Scientist: This site on a Clp ATPase C-terminal domain-containing protein mixes carboxylates, basic side chains and exposed hydrophobic groups. How can an antibody Fv cover it while repaying the cost of stripping water from those charges?

The target: MDKVARAFRPEFLNRIDETIIFNPLGREELKEIANLMLNELEERLKQKDIVLDVSDDAVNVLCSEGYDPANGARPLKRAIERLIAEPLGEMILEGEIKQGDRVSVDADDKNLITFRNNGFVRKKCS

The starting Fv: VH: EVQLVESGGVLVKPGGSLKLSCAASGFFFSRSSMSWVRQTPEKRLEWVATIFRGDPETYYTDDVKGRFTVSRDNARNNLFLQMSHLRSEDTGIYYCSRLNTPIGLKFWGRGTTLTVSS VL: DIQMTQSPTSLSVSVGETVTITCRISENVKDYVAWYQQKEGKSPQLLVYAADNLADGVPSRFSGSGSGTQYSLKINSLQSEDFGNYYCQHIYTAPGTFGGGTKVEIK

Here is the predicted structure of the unmutated complex.
């Protein structure tokens, strides 16, 4: 659990943010950067035996929350931290998410980020 | 805009094999869970298979387990349904759809028609 | 598989009437129920999700309700463009099964 909690610290995004903060970003470029940041978060959690999958609908919400062409990727990094990493970290600390779980991150028609532990599929052992 | 275009449906004899395709555009395909749903001639809708995004898992309705395989090519934005040992009960219109887990099947393709008959 | 029993199988109604379609489910699906409309020759389209939320762009004359093992779709003051087939679906577990459908015909 300590290793999973460390994966959620803001420092894991610092390297990406430094690379891109000096360029104005268009909407398409921002979405590509979001994908890279989320891929890294997903991979870190997978190495700790938690499968995180973030949908395209969730990416679109993150990009809308983090779209500020004058400030590069910093608002997007903050949106990912606020809307995904922080809630996920709380759910892990509270025991709602455990080692071996699959967590689906999606967004509804009202642009609210949603979390579903162990996804859509649940079968009895048979 | 989201577009889903199914293809590959034809007339096949019982016991035959066929691969259906779905071309996707207008969204990050690799970040989308995808489903196949079929509609029988009697207009019933039947869930067939789902392939999840990320480190994908696949799920099938019991009727098709062992006969159908859902797969994806994220580099080319294609979803596939490989079917074997086809039966007359498999006849119908096959839709691909993008699954949104809090909502359901929000986006549907136009469908491709499979007929399994002697 | 979770069983979905949809009723009625068909309706013949006039414009302006109110229609209620019911879906009974073999176990509690915790409001993970969607409703779809399919017009002749077209693909299904989402109307309601999570039991009572209207999908974007759906007219307010449509509403969903229910909980647990019974859910309903209501069409107030039915319009001529509302004819077609209606389906419920649970998305609680795989397989996400559909109800048998309701054909709504306009007199």
């Amino acid at each position: 659990m300590d290793k999973v909690a460390r994966a959620f610290r803001p420092e894991f995004l610092n390297r990406i943010d430094e690379t891109i903060i000096f360029n104005p970003l268009g909407r398409e470029e921002l979405k590509e950067i979001a994908n890279l940041m989320l891929n890294e978060l997903e991979e870190r959690l997978k190495q700790k035996d938690i499968v995180l999958d973030v949908s395209d609908d969730a990416v679109n919400v993150l990009c809308s929350e983090g779209y500020d062409p004058a400030n590069g990727a910093r608002p997007l990094k903050r949106a990912i931290e606020r809307l995904i990493a922080e809630p996920l970290g709380e759910m892990i600390l509270e025991g709602e998410i455990k080692q071996g779980d699959r967590v689906s991150v999606d967004a509804d028609d009202k642009n609210l980020i949603t979390f579903r532990n162990n996804g859509f599929v649940r079968k009895k052992c048979s | 805009e989201v577009q889903l275009v199914e293809s590959g449906g034809v007339l096949v004899k019982p016991g035959g094999s066929l691969k259906l395709s779905c071309a996707a555009s207008g969204f990050f395909f690799s970040r989308s869970s995808m489903s196949w749903v079929r509609q029988t001639p009697e207009k019933r809708l039947e869930w067939v298979a789902t392939i999840f995004r990320g480190d994908p898992e696949t799920y099938y309705t019991d009727d098709v387990k062992g006969r159908f395989t859902v797969s994806r090519d994220n580099a080319r934005n294609n979803l596939f349904l490989q079917m074997s040992h086809l039966r007359s009960e498999d006849t119908g219109i096959y839709y691909c759809s993008r699954l949104n887990t809090p909502i359901g099947l929000k986006f549907w393709g136009r469908g491709t028609t499979l007929t399994v008959s002697s | 598989d979770i069983q979905m029993t949809q009723s009625p199988t068909s309706l013949s109604v006039s414009v302006g009437e109110t229609v209620t379609i019911t879906c009974r489910i073999s176990e509690n699906v915790k409001d993970y129920v969607a409703w779809y409309q399919q017009k002749e020759g077209k693909s299904p389209q989402l109307l309601v999700y999570a039991a009572d939320n209207l999908a974007d762009g759906v007219p307010s004359r449509f509403s969903g309700s229910g909980s647990g093992t019974q859910y309903s779709l209501k069409i107030n003051s039915l319009q001529s463009e509302d004819f077609g087939n209606y389906y419920c679906q649970h998305i609680y577990t795989a397989p996400g099964t559909f109800g048998g459908g309701t054909k709504v015909e306009i007199k």

Colleague: The structures and outcomes here are all computed, not measured. Binder residues carry HC for heavy chain or LC for light, and unlabelled residues are the target's. Numbering is sequential along each chain.

Scientist: Is HC N100Y, in CDR-H3, likely to strengthen binding?

Colleague: No, it probably weakens it greatly. HC Asn100 hydrogen-bonds to Asp57, Asp106 and the Ala107 backbone. The variant has no reliable pose, perhaps because tyrosine is too large for that polar niche.

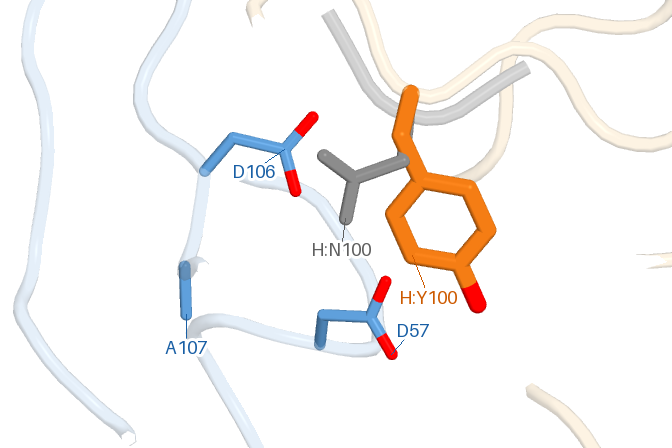
HC N100Y overlaid on the earlier pose, with the old side chain gray, the new orange, and target Asp57, Asp106 and Ala107 blue. Dashes in these pictures mark polar contacts in a single prediction; some don't hold up in repeat predictions, and the text doesn't count them.

Scientist: I'm curious whether HC T101V, next door, leaves the target bound more firmly.

Colleague: No, less firmly, in the prediction. HC Thr101 hydrogen-bonds to Asp106 through side chain and backbone. Valine, similar in size, instead rests against Arg116 and Phe120, suggesting that the hydroxyl matters.

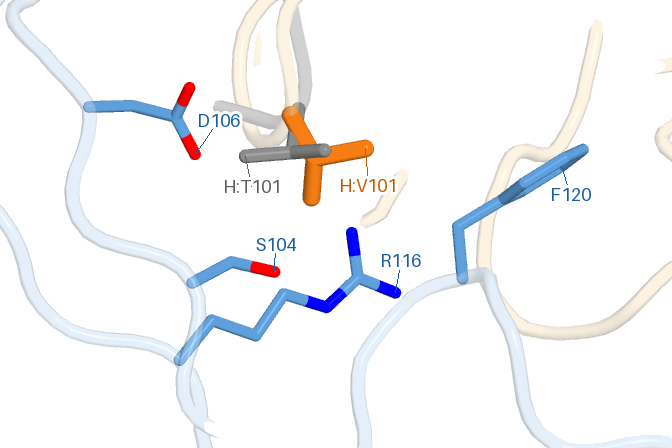
HC T101V with target Asp106, Arg116 and Phe120.

Scientist: Does HC D55R in CDR-H2, with HC I103P in CDR-H3, weaken or strengthen the association?

Colleague: It is predicted to weaken it sharply. The HC Asp55 backbone bonds to Arg102, and HC Ile103 lies against Asp108 and Asp109. The variant cannot be placed confidently. Arginine might repel Arg102, or proline might distort the loop.

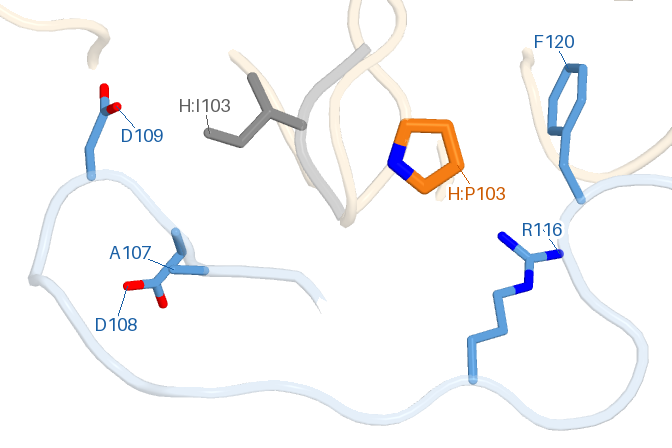
HC I103P overlaid on the earlier pose, with target Asp108 and Asp109.

Scientist: Is HC F27A, in CDR-H1, likely to strengthen binding?

Colleague: No, it probably weakens it greatly, and the pose becomes uncertain. HC Phe27 only grazes Asp56, so contacts don't explain this. Its ring may support the loop's shape.

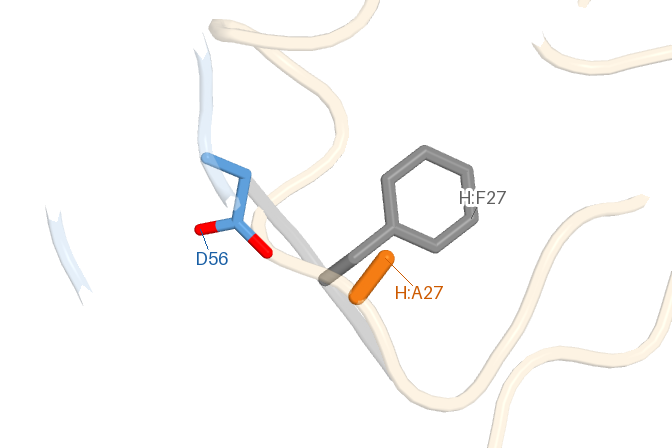
HC F27A with target Asp56.

Scientist: Would HC K106Q, in CDR-H3, hold the target more firmly?

Colleague: No, less firmly, as modelled. HC Lys106 forms a salt bridge with Asp109, whereas neutral glutamine merely brushes Asp57. This acidic patch seems to want the positive charge.

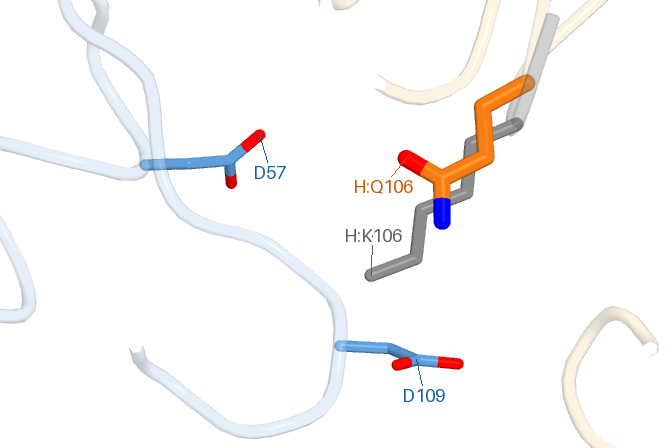
HC K106Q with target Asp57 and Asp109.

Scientist: Does HC D55S weaken or strengthen the association?

Colleague: Neither, by prediction. The backbone bond to Arg102 goes, as does packing on Val121, while LC Ala94 gains Phe120. That bond appears dispensable.

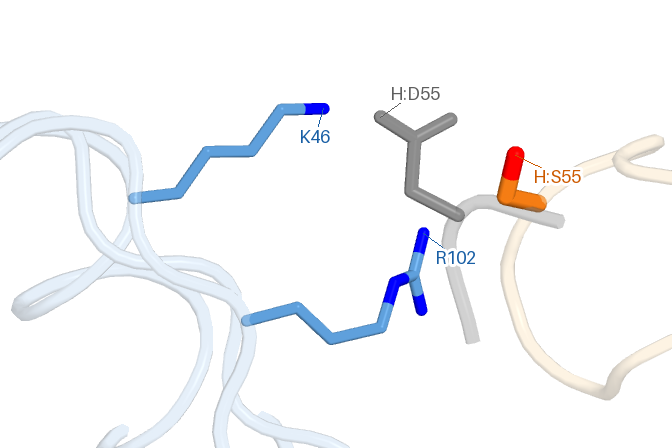
HC D55S with target Lys46 and Arg102.

Scientist: Is HC I103Y, with LC D56N in CDR-L2, likely to strengthen binding?

Colleague: No, it probably weakens it greatly. Tyrosine keeps isoleucine's packing and adds hydrogen bonds to Asp108 and Asp109, while LC Asn56 adds bonding to Asp109. Elsewhere, HC Pro102 leaves Thr114 and LC Ile91 loses its backbone bond to Arg116. The new bonds may come at the expense of the surrounding fit.

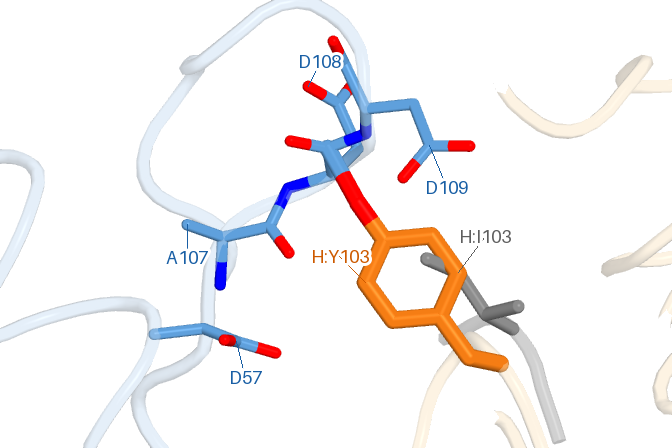
HC I103Y with target Asp108 and Asp109.

Scientist: I'd appreciate your insight on HC R53F in CDR-H2 with LC Y92D in CDR-L3. Is the target held more firmly?

Colleague: Yes, more firmly in the prediction, so this variant replaces the start as our reference. HC Phe53 gives up arginine's salt bridges to Asp53 and Asp106 but still covers Asp53, Val54 and Ser55. LC Asp92 keeps the backbone bond to Arg116 and adds a salt bridge with it. Either mutation could supply the gain.

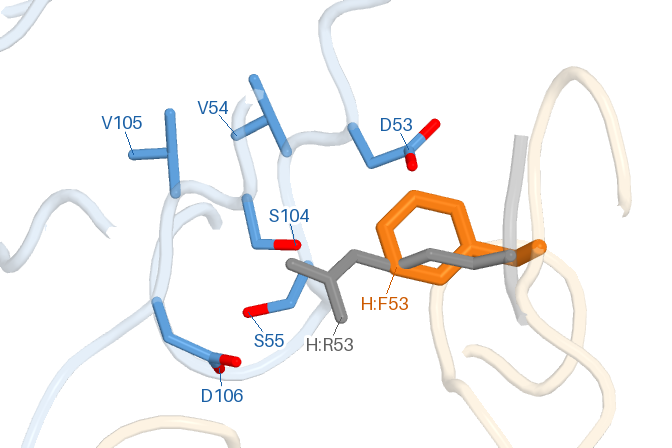
HC R53F with target Asp53, Val54, Ser55 and Asp106.

Scientist: Does HC G54M, in CDR-H2, weaken or strengthen the association?

Colleague: It strengthens the modelled association and is carried forward. Glycine scarcely reaches Asp53, while methionine packs against Glu42 and Asp53 and bonds to the latter through its backbone. The flexible side chain plausibly fills unused space, though new contacts elsewhere with Val51 and Arg122 may contribute.

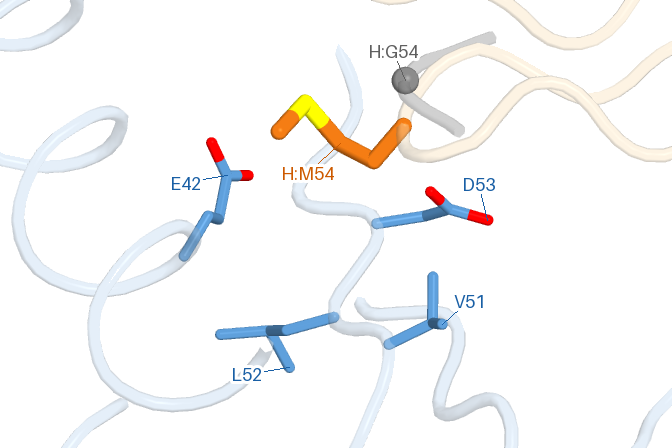
HC G54M with target Glu42, Val51, Leu52 and Asp53.

Scientist: Is HC I103F likely to strengthen binding?

Colleague: No, it probably weakens it. Both side chains touch Asp108, but HC Trp47 and HC Thr50 lose Phe120. As with tyrosine, a ring here may shift the wider interface.

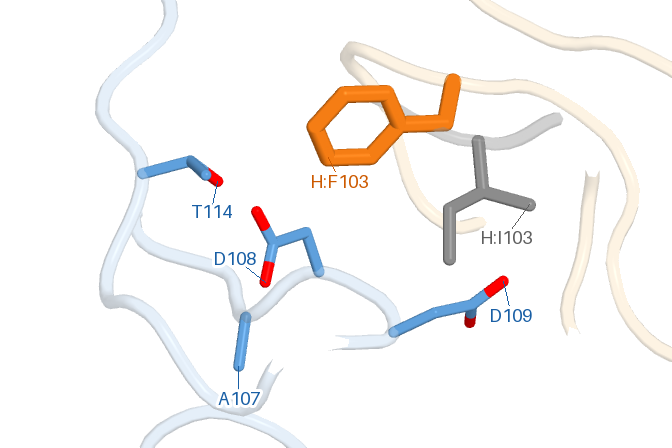
HC I103F with target Asp108 and Asp109.

Scientist: Do HC F53L and HC M54I together hold the target more firmly than the reference?

Colleague: No, far less firmly, by prediction. Leucine keeps Asp53 but loses Val54 and Ser55. Isoleucine keeps Glu42 but loses Asp53, its backbone bonding to Arg102 instead. The branched pair seems to cover this strand poorly.

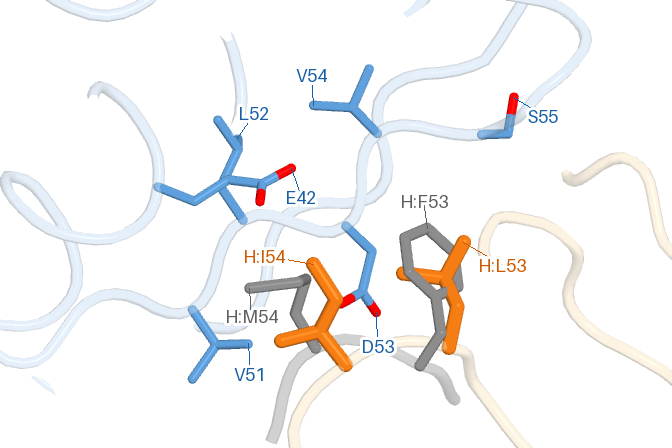
HC F53L and HC M54I with target Glu42, Asp53, Val54 and Ser55.

Scientist: Does HC R31V, in CDR-H1, weaken or strengthen the association?

Colleague: It is expected to weaken it severely. HC Arg31 pairs with Glu42, hydrogen-bonds to Asn35, Asn39 and the Val54 backbone, and lies along Leu38. No dependable pose emerges with valine, presumably because it lacks the reach and polar tip.

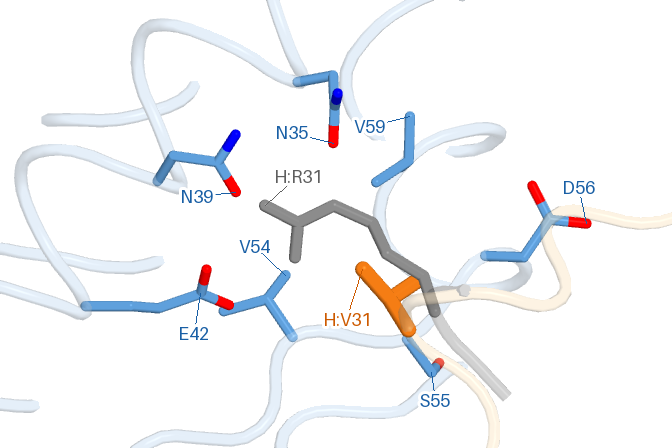
HC R31V overlaid on the earlier pose, with target Asn35, Asn39 and Glu42.

Scientist: Is HC P102T, in CDR-H3, likely to strengthen binding?

Colleague: Yes, likely, and it joins the reference. Proline rests against Asp106 and Thr114, whereas threonine both packs and hydrogen-bonds with Thr114. LC Tyr49 and LC Ala94 also gain bonds to the target backbone. The hydroxyl, or a freer loop, may improve the fit.

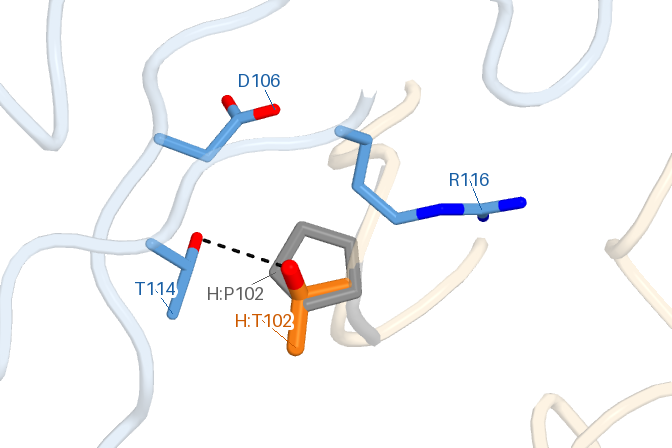
HC P102T with target Asp106, Thr114 and Arg116.

Scientist: I'm curious whether HC I103V leaves the target bound more firmly.

Colleague: No, about as firmly in the model, so isoleucine stays. Valine preserves the Asp108 contact, suggesting that a compact aliphatic group suffices.

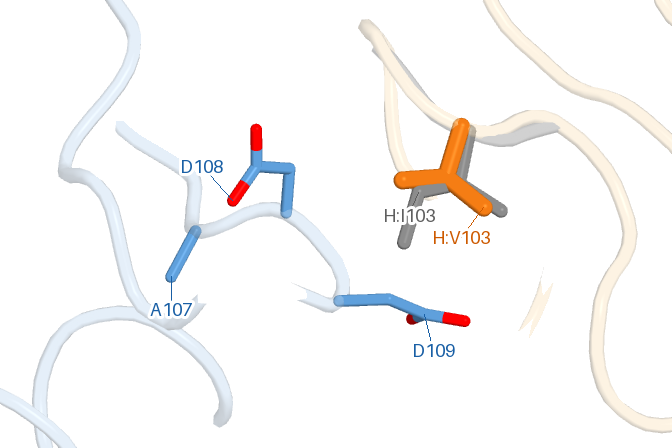
HC I103V with target Ala107, Asp108 and Asp109.

Scientist: Does HC F52D in CDR-H2, with HC N100G, weaken or strengthen the association?

Colleague: It weakens the predicted association. HC Phe52 contacts Arg102 and Val121. Aspartate gains a salt bridge to Arg102, but loses Val121 and sits near the like-charged Asp53. Glycine forfeits asparagine's bonds to Asp57 and Ala107. Either change could be responsible.

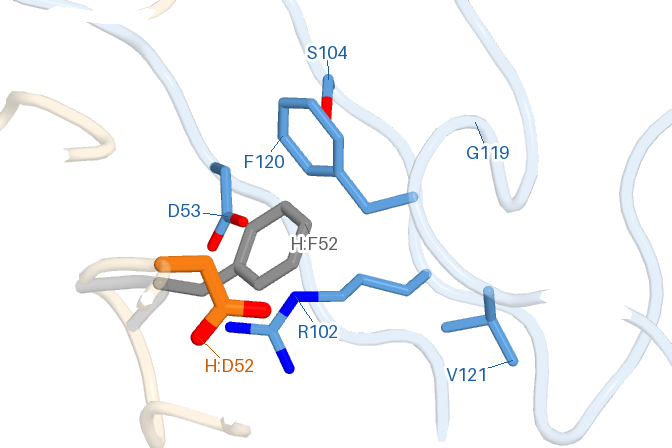
HC F52D with target Asp53, Arg102 and Val121.

Scientist: Is HC Y59D in CDR-H2, with framework mutation LC Y49R, likely to strengthen binding?

Colleague: No, it is probably neutral, and the reference stands. HC Asp59 trades Val121 packing for a salt bridge to Arg122. LC Arg49 pairs with Asp108 and Asp109, where tyrosine packed, but neighboring hydrogen bonds to Asp109 and Lys110 disappear. Those losses and desolvation may cancel the gains.

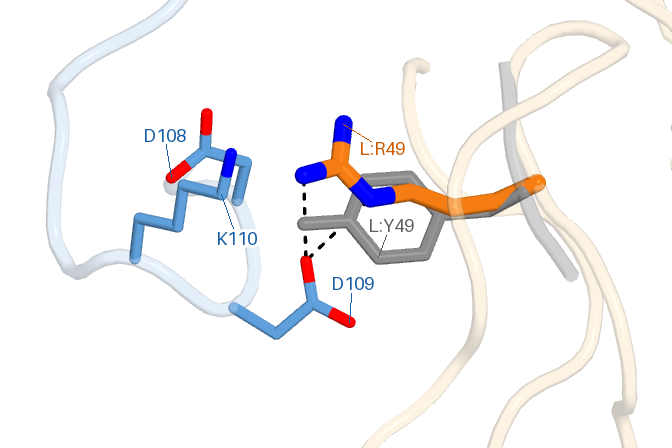
LC Y49R with target Asp108, Asp109 and Lys110.

Scientist: Would HC F53R, with LC T93D in CDR-L3, hold the target more firmly?

Colleague: No, less firmly, as computed. Arginine forms salt bridges with Glu42 and Asp53 but abandons Val54 and Ser55, and HC Met54 loses its bond to Asp53. LC Asp93 loses threonine's contact with Lys123. Packing may outweigh charge pairing here, though neither mutation is isolated.

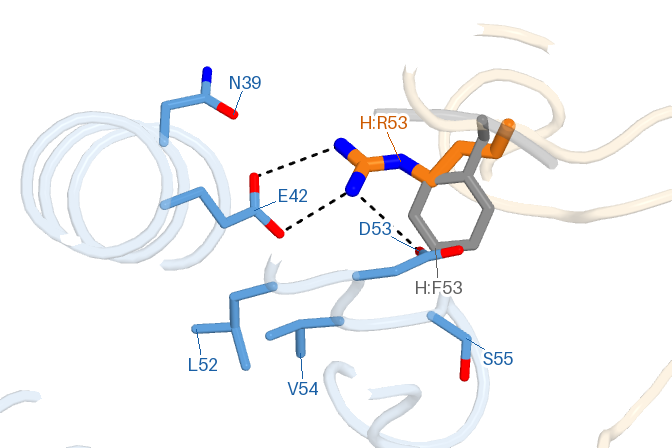
HC F53R with target Glu42, Asp53, Val54 and Ser55.

Scientist: Which design comes out best overall?

Colleague: The one combining HC R53F, HC G54M, HC P102T and LC Y92D, predicted to bind far better than the start, with a confidently modelled interface.

Its sequence: VH: EVQLVESGGVLVKPGGSLKLSCAASGFFFSRSSMSWVRQTPEKRLEWVATIFFMDPETYYTDDVKGRFTVSRDNARNNLFLQMSHLRSEDTGIYYCSRLNTTIGLKFWGRGTTLTVSS VL: DIQMTQSPTSLSVSVGETVTITCRISENVKDYVAWYQQKEGKSPQLLVYAADNLADGVPSRFSGSGSGTQYSLKINSLQSEDFGNYYCQHIDTAPGTFGGGTKVEIK

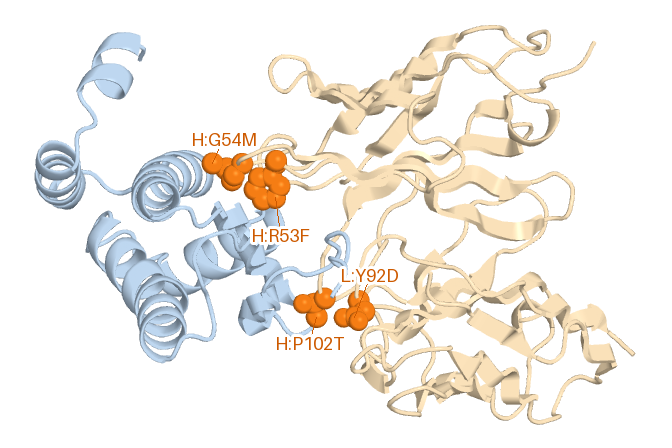
The final complex, with the target pale blue, the binder pale orange and the changed side chains as orange spheres.

Scientist: So what does this target want from a binder?

Colleague: The predictions favor positive charge from HC Arg31 toward Glu42 and from HC Lys106 toward Asp109. They favor small polar side chains at HC 100 to 102, bonding to Asp57, Asp106 and Thr114, followed by isoleucine or valine at HC 103. Beside the Asp53 strand, they prefer methionine to glycine at HC 54. A ring at HC 53 and an acid at LC 92, facing Arg116, also look useful, though that evidence comes from paired mutations.

They argue against rings at HC 100 or HC 103, and against trimming HC Phe27 to alanine despite its minimal contact. Extra salt bridges or hydrogen bonds are no assurance of better predicted binding when existing contacts are lost to make them.